# Minibinder variants against a Bacteroidota maleylpyruvate isomerase domain protein

The target was a mycothiol-dependent maleylpyruvate isomerase metal-binding domain-containing protein from Bacteroidota, possibly a single domain of it.

Target sequence: MHQATFLETAHLFRPLHESLIQLLKELEPADWNKSTVAKDWSVKDIVAHLLDTTIRGIAVLRDKHFADSGPSQHDYQSLVKYINQLNASFIFAAKRFSPALLIELLEFTGPIHTQLLYELAPYEKAVFSVAWAGESTSMNWFHVAREYTEKYHHQLQIREAVGKTEALMTATFFAPFIQTFFLGLPHLLKDHQAPDEAVVALEVAGSIGAICYLQFKAGQWQIQQDGLLNNLYARTVIPADIAWKLFTKAVLPKEIFPLVKLEGNQALAKQLLNLVAVIA

Starting minibinder, 91 residues: MTEEERKELAELVRQIDGYSDEFSKRIDGVDLSGAEDQKAFKRFDNANRDMLEITAFAFLREGGDATEEELKKLREDLEIIKSFYERYIKQ

Backbone model:
Amino acid sequence: MHQATFLETAHLFRPLHESLIQLLKELEPADWNKSTVAKDWSVKDIVAHLLDTTIRGIAVLRDKHFADSGPSQHDYQSLVKYINQLNASFIFAAKRFSPALLIELLEFTGPIHTQLLYELAPYEKAVFSVAWAGESTSMNWFHVAREYTEKYHHQLQIREAVGKTEALMTATFFAPFIQTFFLGLPHLLKDHQAPDEAVVALEVAGSIGAICYLQFKAGQWQIQQDGLLNNLYARTVIPADIAWKLFTKAVLPKEIFPLVKLEGNQALAKQLLNLVAVIA
Amino acid sequence: MTEEERKELAELVRQIDGYSDEFSKRIDGVDLSGAEDQKAFKRFDNANRDMLEITAFAFLREGGDATEEELKKLREDLEIIKSFYERYIKQ
């Protein structure tokens, strides 16, 4: 039932949603137009995007409604292009919504989507695979965890733009977000070789952070649950306030090089900075 | 919340978490292959999720409080978890 990589996140959506609604109701009118770390999106654009993904989630999970045929091809770049076009079209249409209307629509739709995610049987096949982890099929718990990372990090982008990140920068909300991204590490390293039994570590530093160990065994990188810290082949350490921006493509590795620690094999340590676990 | 309710909340969370931890240690020896066993497991899993959700809400609130309705739900969840443990684990 519970596999070594299983991660429970279904319980976080309602608290996260209520926290979002409270935040949005406290925003001043000028806050809605502030720029965010999501380069082309204002606070209002991110709120619209959260509404869009919520209504898409309801349509798919409850209604079994698939609006179109999806990406033109079955590769990762075609998926990225399709998703970016889908997002842009909704944000353009949503310019006609007032902030008050966006809040009301989220208040209506959010609990519906949250309940649908909460009720998914964790070990059944998900409606969508987690493509950034290299999976062609995924279990619901991983799809739900991916959905958590989307709702979490977009709210964090809003909070960062208005200086209110502290409520979400806690072990309760931040650690599951980081741990979900770590599940993409075997795919990230799939083409990188090391001595047999070599262990690498990616660490998001601080009391709210997390560490992931991977071992190279029989030609494949595998996440290790109980690895020892001694004799690491490579280690990368990223501050928590940098990590969430890096893994969501808000900053590039070259922009944050002085802020990270790279130990051991430099090629592998640098490769760990290329972890990207969102479609953007 | 009263001090007595706060003590009860902490005890409910401790007990539910303890049963879930014991289940994790023994999961390989448990046969859940039947349809009714899967249904029972889902009720157990949902009870644990309710506890995790209530504690996440409490963390966001000043004082770390649970509502009276949340405490009632946790009492029910503990009974669900105990029943599952007695049926599938305690042997």

The binder's second helix lay across a site near the target's N-terminus. There, the target's charged E8, R14 and E18 surrounded a packing surface at H11 and P15, with Y118 toward one end and T170, T172 and F173 toward the other. All structures and changes in binding described here were computed from modelled interfaces, and none was measured.

## Design 1: E53D/F57I

This pair was predicted to bind far worse than the starting sequence. Binder E53 had formed a salt bridge with target R14 while lying against H11 and P15, and binder F57 had covered target R14, P15 and E18. The variant could not be placed reliably. Aspartate keeps the charge with less reach, and isoleucine replaces a flat ring with a branched side chain, so either could have spoiled the fit.

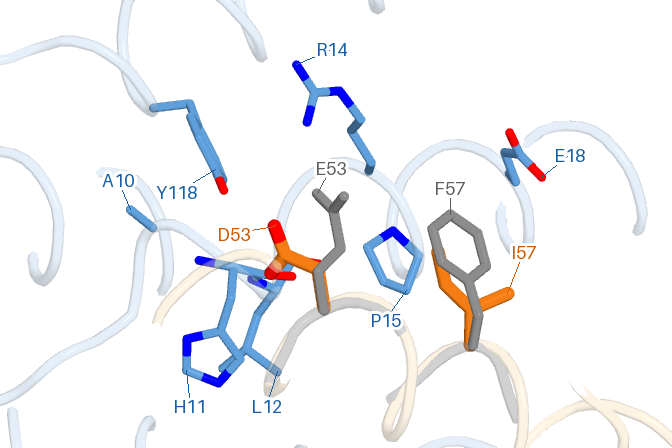
E53D/F57I laid onto the parent pose near target H11, R14, P15 and E18, with old side chains in gray, new ones in orange and target residues in blue. Throughout, dashed lines are the polar contacts of just the one model drawn; a bond that most other predictions lack is treated as absent in the text.

## Design 2: L32F/Q38T/L60K

The result was a much poorer predicted binder, with no dependable pose. Of the three binder residues, only L60 had made steady contact, resting on target P15 and F173. A lysine charge against those nonpolar rings is a plausible cause, although the loop mutation L32F and the helix mutation Q38T may have contributed.

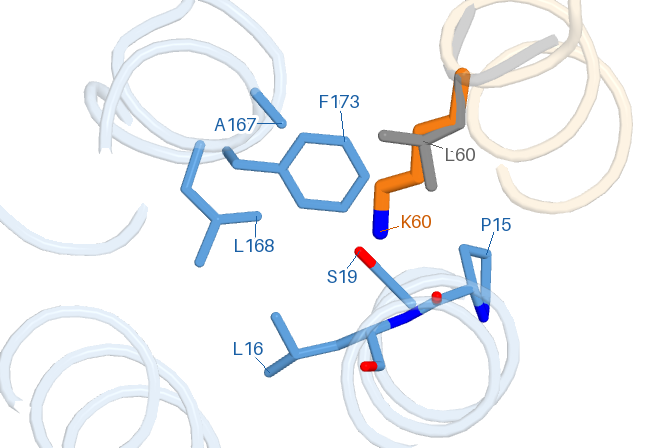
L60K superimposed on the parent pose, with target P15, L168 and F173.

## Design 3: L32F/F57M/A66V

Together these mutations were predicted to be deleterious. Methionine replaced the binder ring that had lain over target R14, P15 and E18, while L32 and A66 sat in binder loops without lasting target contacts. The new binding geometry was uncertain, so altered packing could not be distinguished from an effect on the loops.

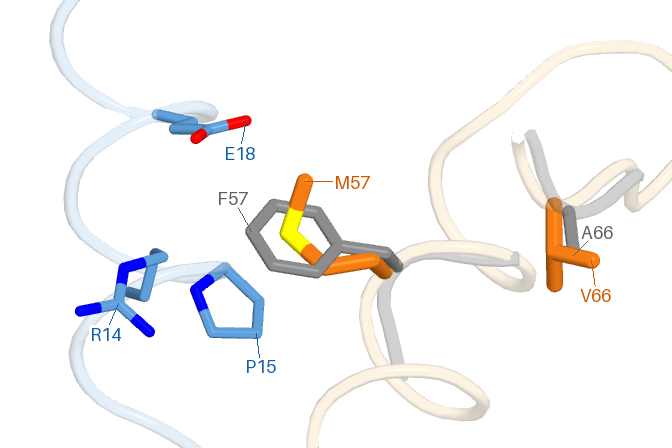
F57M/A66V, shown with target R14, P15 and E18.

## Design 4: R49V/D50S/E53R

Predicted binding was far worse. Binder R49 had paired with target E8, packed against A10 and Y118, and hydrogen-bonded to the Y118 backbone. Binder D50 had also hydrogen-bonded to that tyrosine. No convincing complex emerged, but valine cannot supply arginine's polar contacts, and E53R would put a positive charge opposite target R14, where a salt bridge had been.

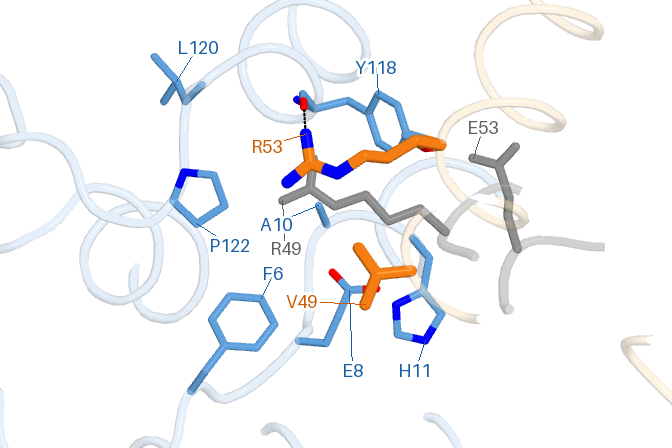
R49V and E53R, with target E8, A10, H11 and Y118.

## Design 5: I27M/A56I/F57R

This design was a far poorer predicted binder, and its position on the target was unresolved. In the parent sequence, I27 on the first helix had touched target H2, and both A56 and F57 had met target P15. Isoleucine may have crowded a space suited to alanine, and arginine may have been unwelcome beside target R14.

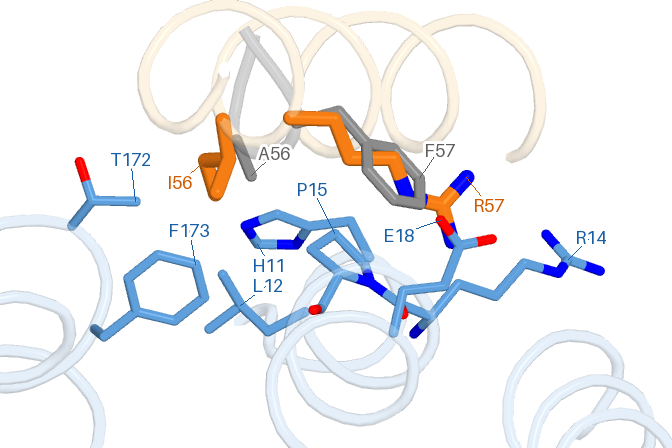
A56I and F57R overlaid on the parent pose beside target R14, P15 and E18.

## Design 6: R49N/F57L

The two mutations were predicted to be strongly deleterious, leaving no trustworthy pose. Asparagine is shorter than arginine and uncharged, so it could not preserve the salt bridge to target E8. Leucine remains hydrophobic but offers less surface to target R14, P15 and E18 than phenylalanine did. Their separate costs remained unknown.

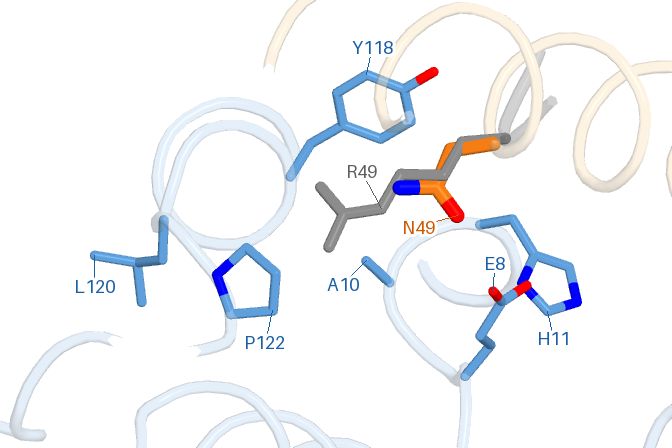
R49N among target E8, A10, H11 and Y118.

## Design 7: D45M/F59E

This variant was predicted to bind far better and became the parent sequence. Binder D45 had sat close to the like-charged target E8. Methionine made no steady contact there, but presumably relieved the repulsion. Binder F59 had only grazed target T172, whereas glutamate packed against and hydrogen-bonded to both T170 and T172, whose hydroxyl groups are natural partners for a carboxylate. Either mutation, or both, could account for the gain.

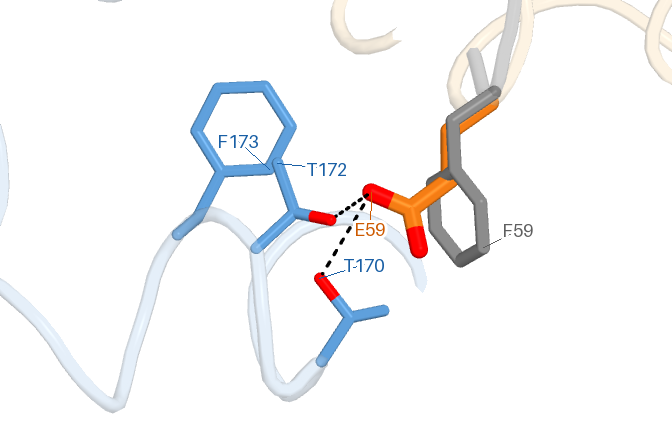
F59E beside target T170, T172 and F173.

## Design 8: L52K/F57M

Against the new parent sequence, the pair was predicted to be neutral and was not kept. Binder K52 retained leucine's packing on target H11 and added a salt bridge to E8. Binder M57 still met target R14, P15 and E18, although binder E53 lost its contact with P15. Flexible methionine appeared able to stand in for the ring, though a small loss could have been offset by the lysine.

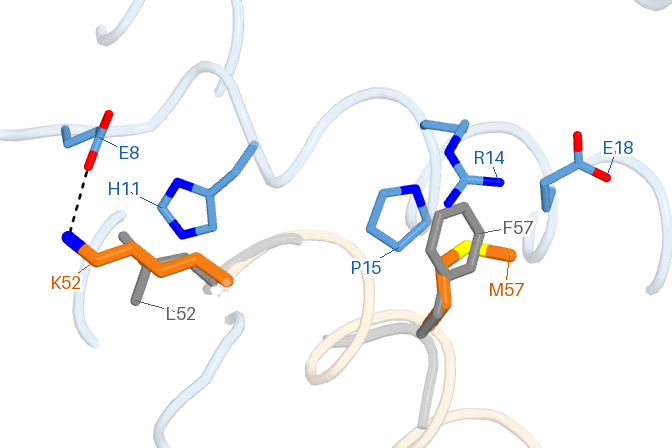
L52K/F57M with target E8, H11, R14, P15 and E18.

## Design 9: L52K/A66V

Predicted binding was essentially unchanged, and the parent sequence stayed. Binder K52 again bridged to target E8 while keeping the H11 contact, and binder loop position 66 made no steady contact as either alanine or valine. The extra salt bridge brought no evident benefit, perhaps because binder R49 already paired with that glutamate.

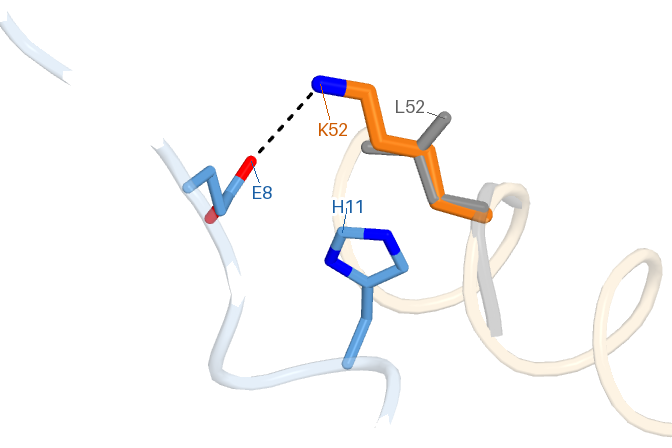
L52K next to target E8 and H11.

## Design 10: F23I/F41K/M51Y

The triple mutant was a better predicted binder and became the parent sequence, retaining D45M/F59E. Binder position 23 lay on the first helix, and 41 and 51 on the second. None engaged the target steadily before or after, and binder D50 lost a hydrogen bond to target Y118. The contacts therefore did not explain the gain, though an effect on the binder's own fold was possible.

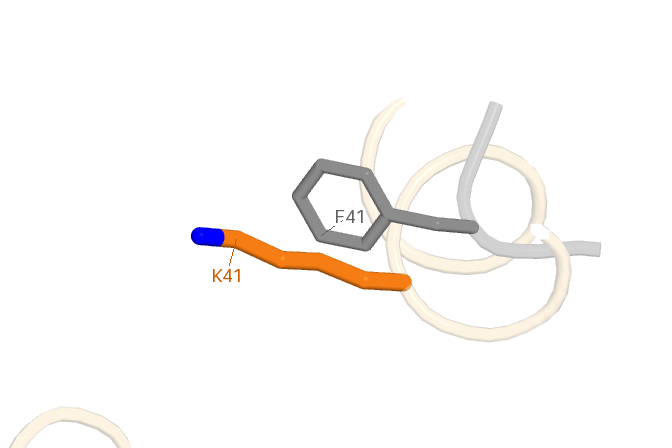
F41K, with no target residue near enough to be drawn.

## Design 11: D50S/E53R/F57M

This combination was predicted to bind much worse, and no reliable arrangement was found. By this stage binder D50 only brushed target Y118, and F57M had been tolerated alongside L52K. Suspicion thus fell mainly on E53R, which reversed the charge that had paired with target R14, although it was never tested alone.

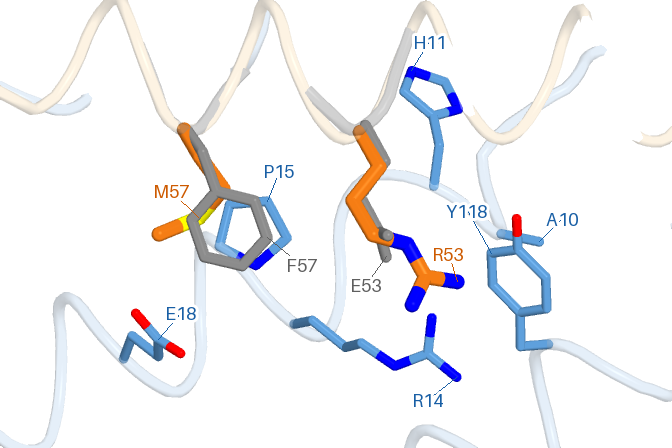
E53R and F57M placed on the parent pose near target H11, R14, P15 and E18.

## Design 12: R49I/F57H

These mutations gave a far poorer predicted binder. Binder I49 still packed against target E8, H11 and Y118, but lacked arginine's salt bridge to E8, its hydrogen bond to the Y118 backbone and its contact with A10. Binder H57 kept target R14 and P15 but no longer reached E18. Packing alone may have been insufficient at position 49, and the smaller, more polar ring at 57 may have added to the loss.

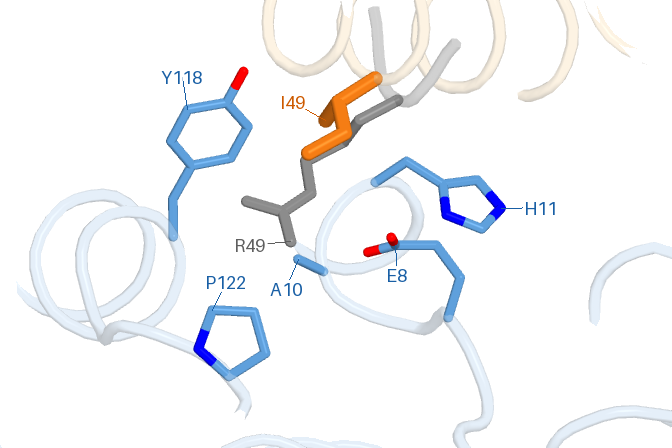
R49I with target E8, A10, H11 and Y118.

## Design 13: L52V/E53D

Shortening these neighbors was predicted to be highly deleterious. Binder L52 and E53 had both rested on target H11, with E53 also reaching R14 and P15. The variant's contacts could not be assigned with confidence. As in design 1, keeping the negative charge was not enough, which suggested that reach mattered. Valine, which favors helices less than leucine does, may also have carried a cost.

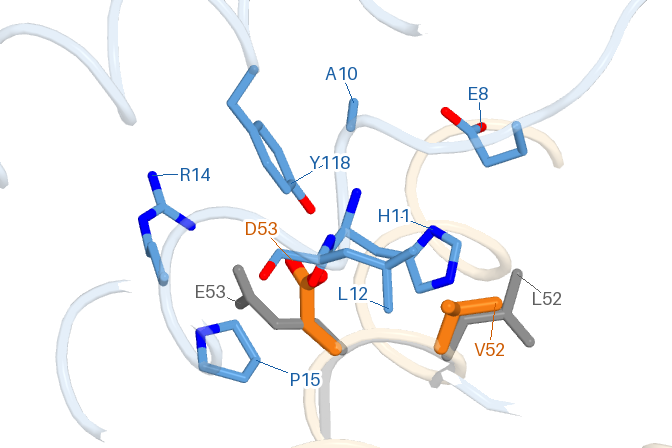
L52V/E53D mapped onto the parent pose by target H11, R14 and P15.

## Design 14: L52F/F57R

The pair was predicted to bind worse and was not carried forward. Binder F52 maintained leucine's contact with target H11. Binder R57 stayed on target P15 and gained a salt bridge to E18, but gave up phenylalanine's packing against R14 and E18. The new charge pair may have been worth less than the lost packing, although L52F could have shared responsibility.

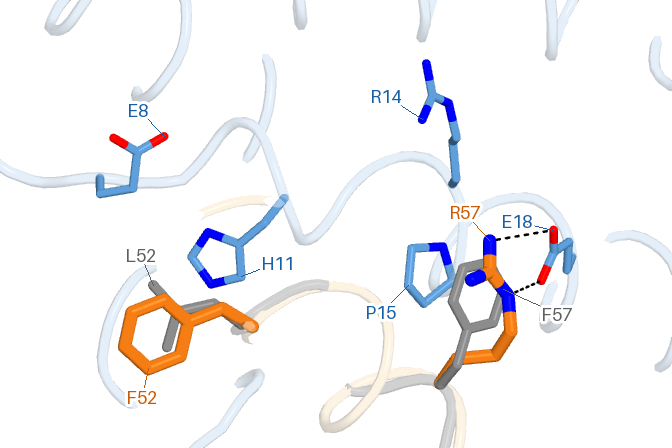
L52F/F57R with target H11, R14, P15 and E18.

## The best design and what the predictions favored

Design 10 ranked highest. It carried F23I/F41K/D45M/M51Y/F59E, had a confidently modelled interface and was predicted to bind far better than the start.

Final sequence: MTEEERKELAELVRQIDGYSDEISKRIDGVDLSGAEDQKAKKRFMNANRDYLEITAFAELREGGDATEEELKKLREDLEIIKSFYERYIKQ

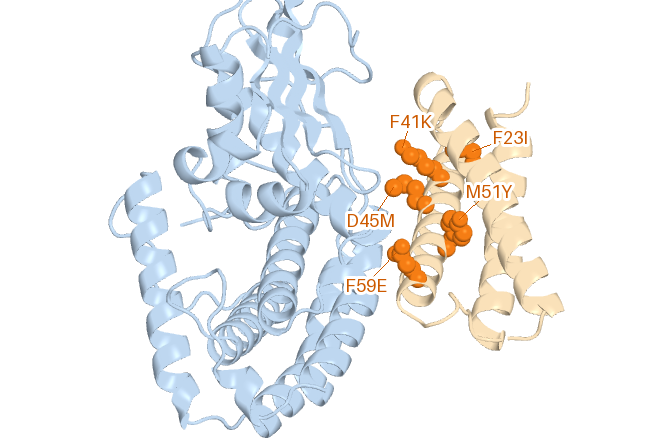
The whole final complex, with the target in pale blue, the binder in pale orange and side chains that differ from the start as orange spheres.

The predictions favored a binder helix with long, complementary charged side chains: R49 reaching target E8 and the Y118 backbone, and E53 reaching target R14. Around these, binder L52 packed on target H11, small A56 on P15, broad F57 across R14, P15 and E18, and nonpolar L60 on P15 and F173. Lysine was tolerated at binder position 52, as was methionine at 57 in its company.

At the edges, the predictions favored an uncharged binder residue at 45, near target E8, together with glutamate at 59 to hydrogen-bond with target T170 and T172. F23I/F41K/M51Y helped as a group without steady target contact.

They disfavored designs that replaced binder R49, shortened E53 or reversed its charge, enlarged A56, put lysine at 60, or put isoleucine, leucine, histidine or arginine at 57. Because every design combined mutations, these preferences at single positions remain inferences.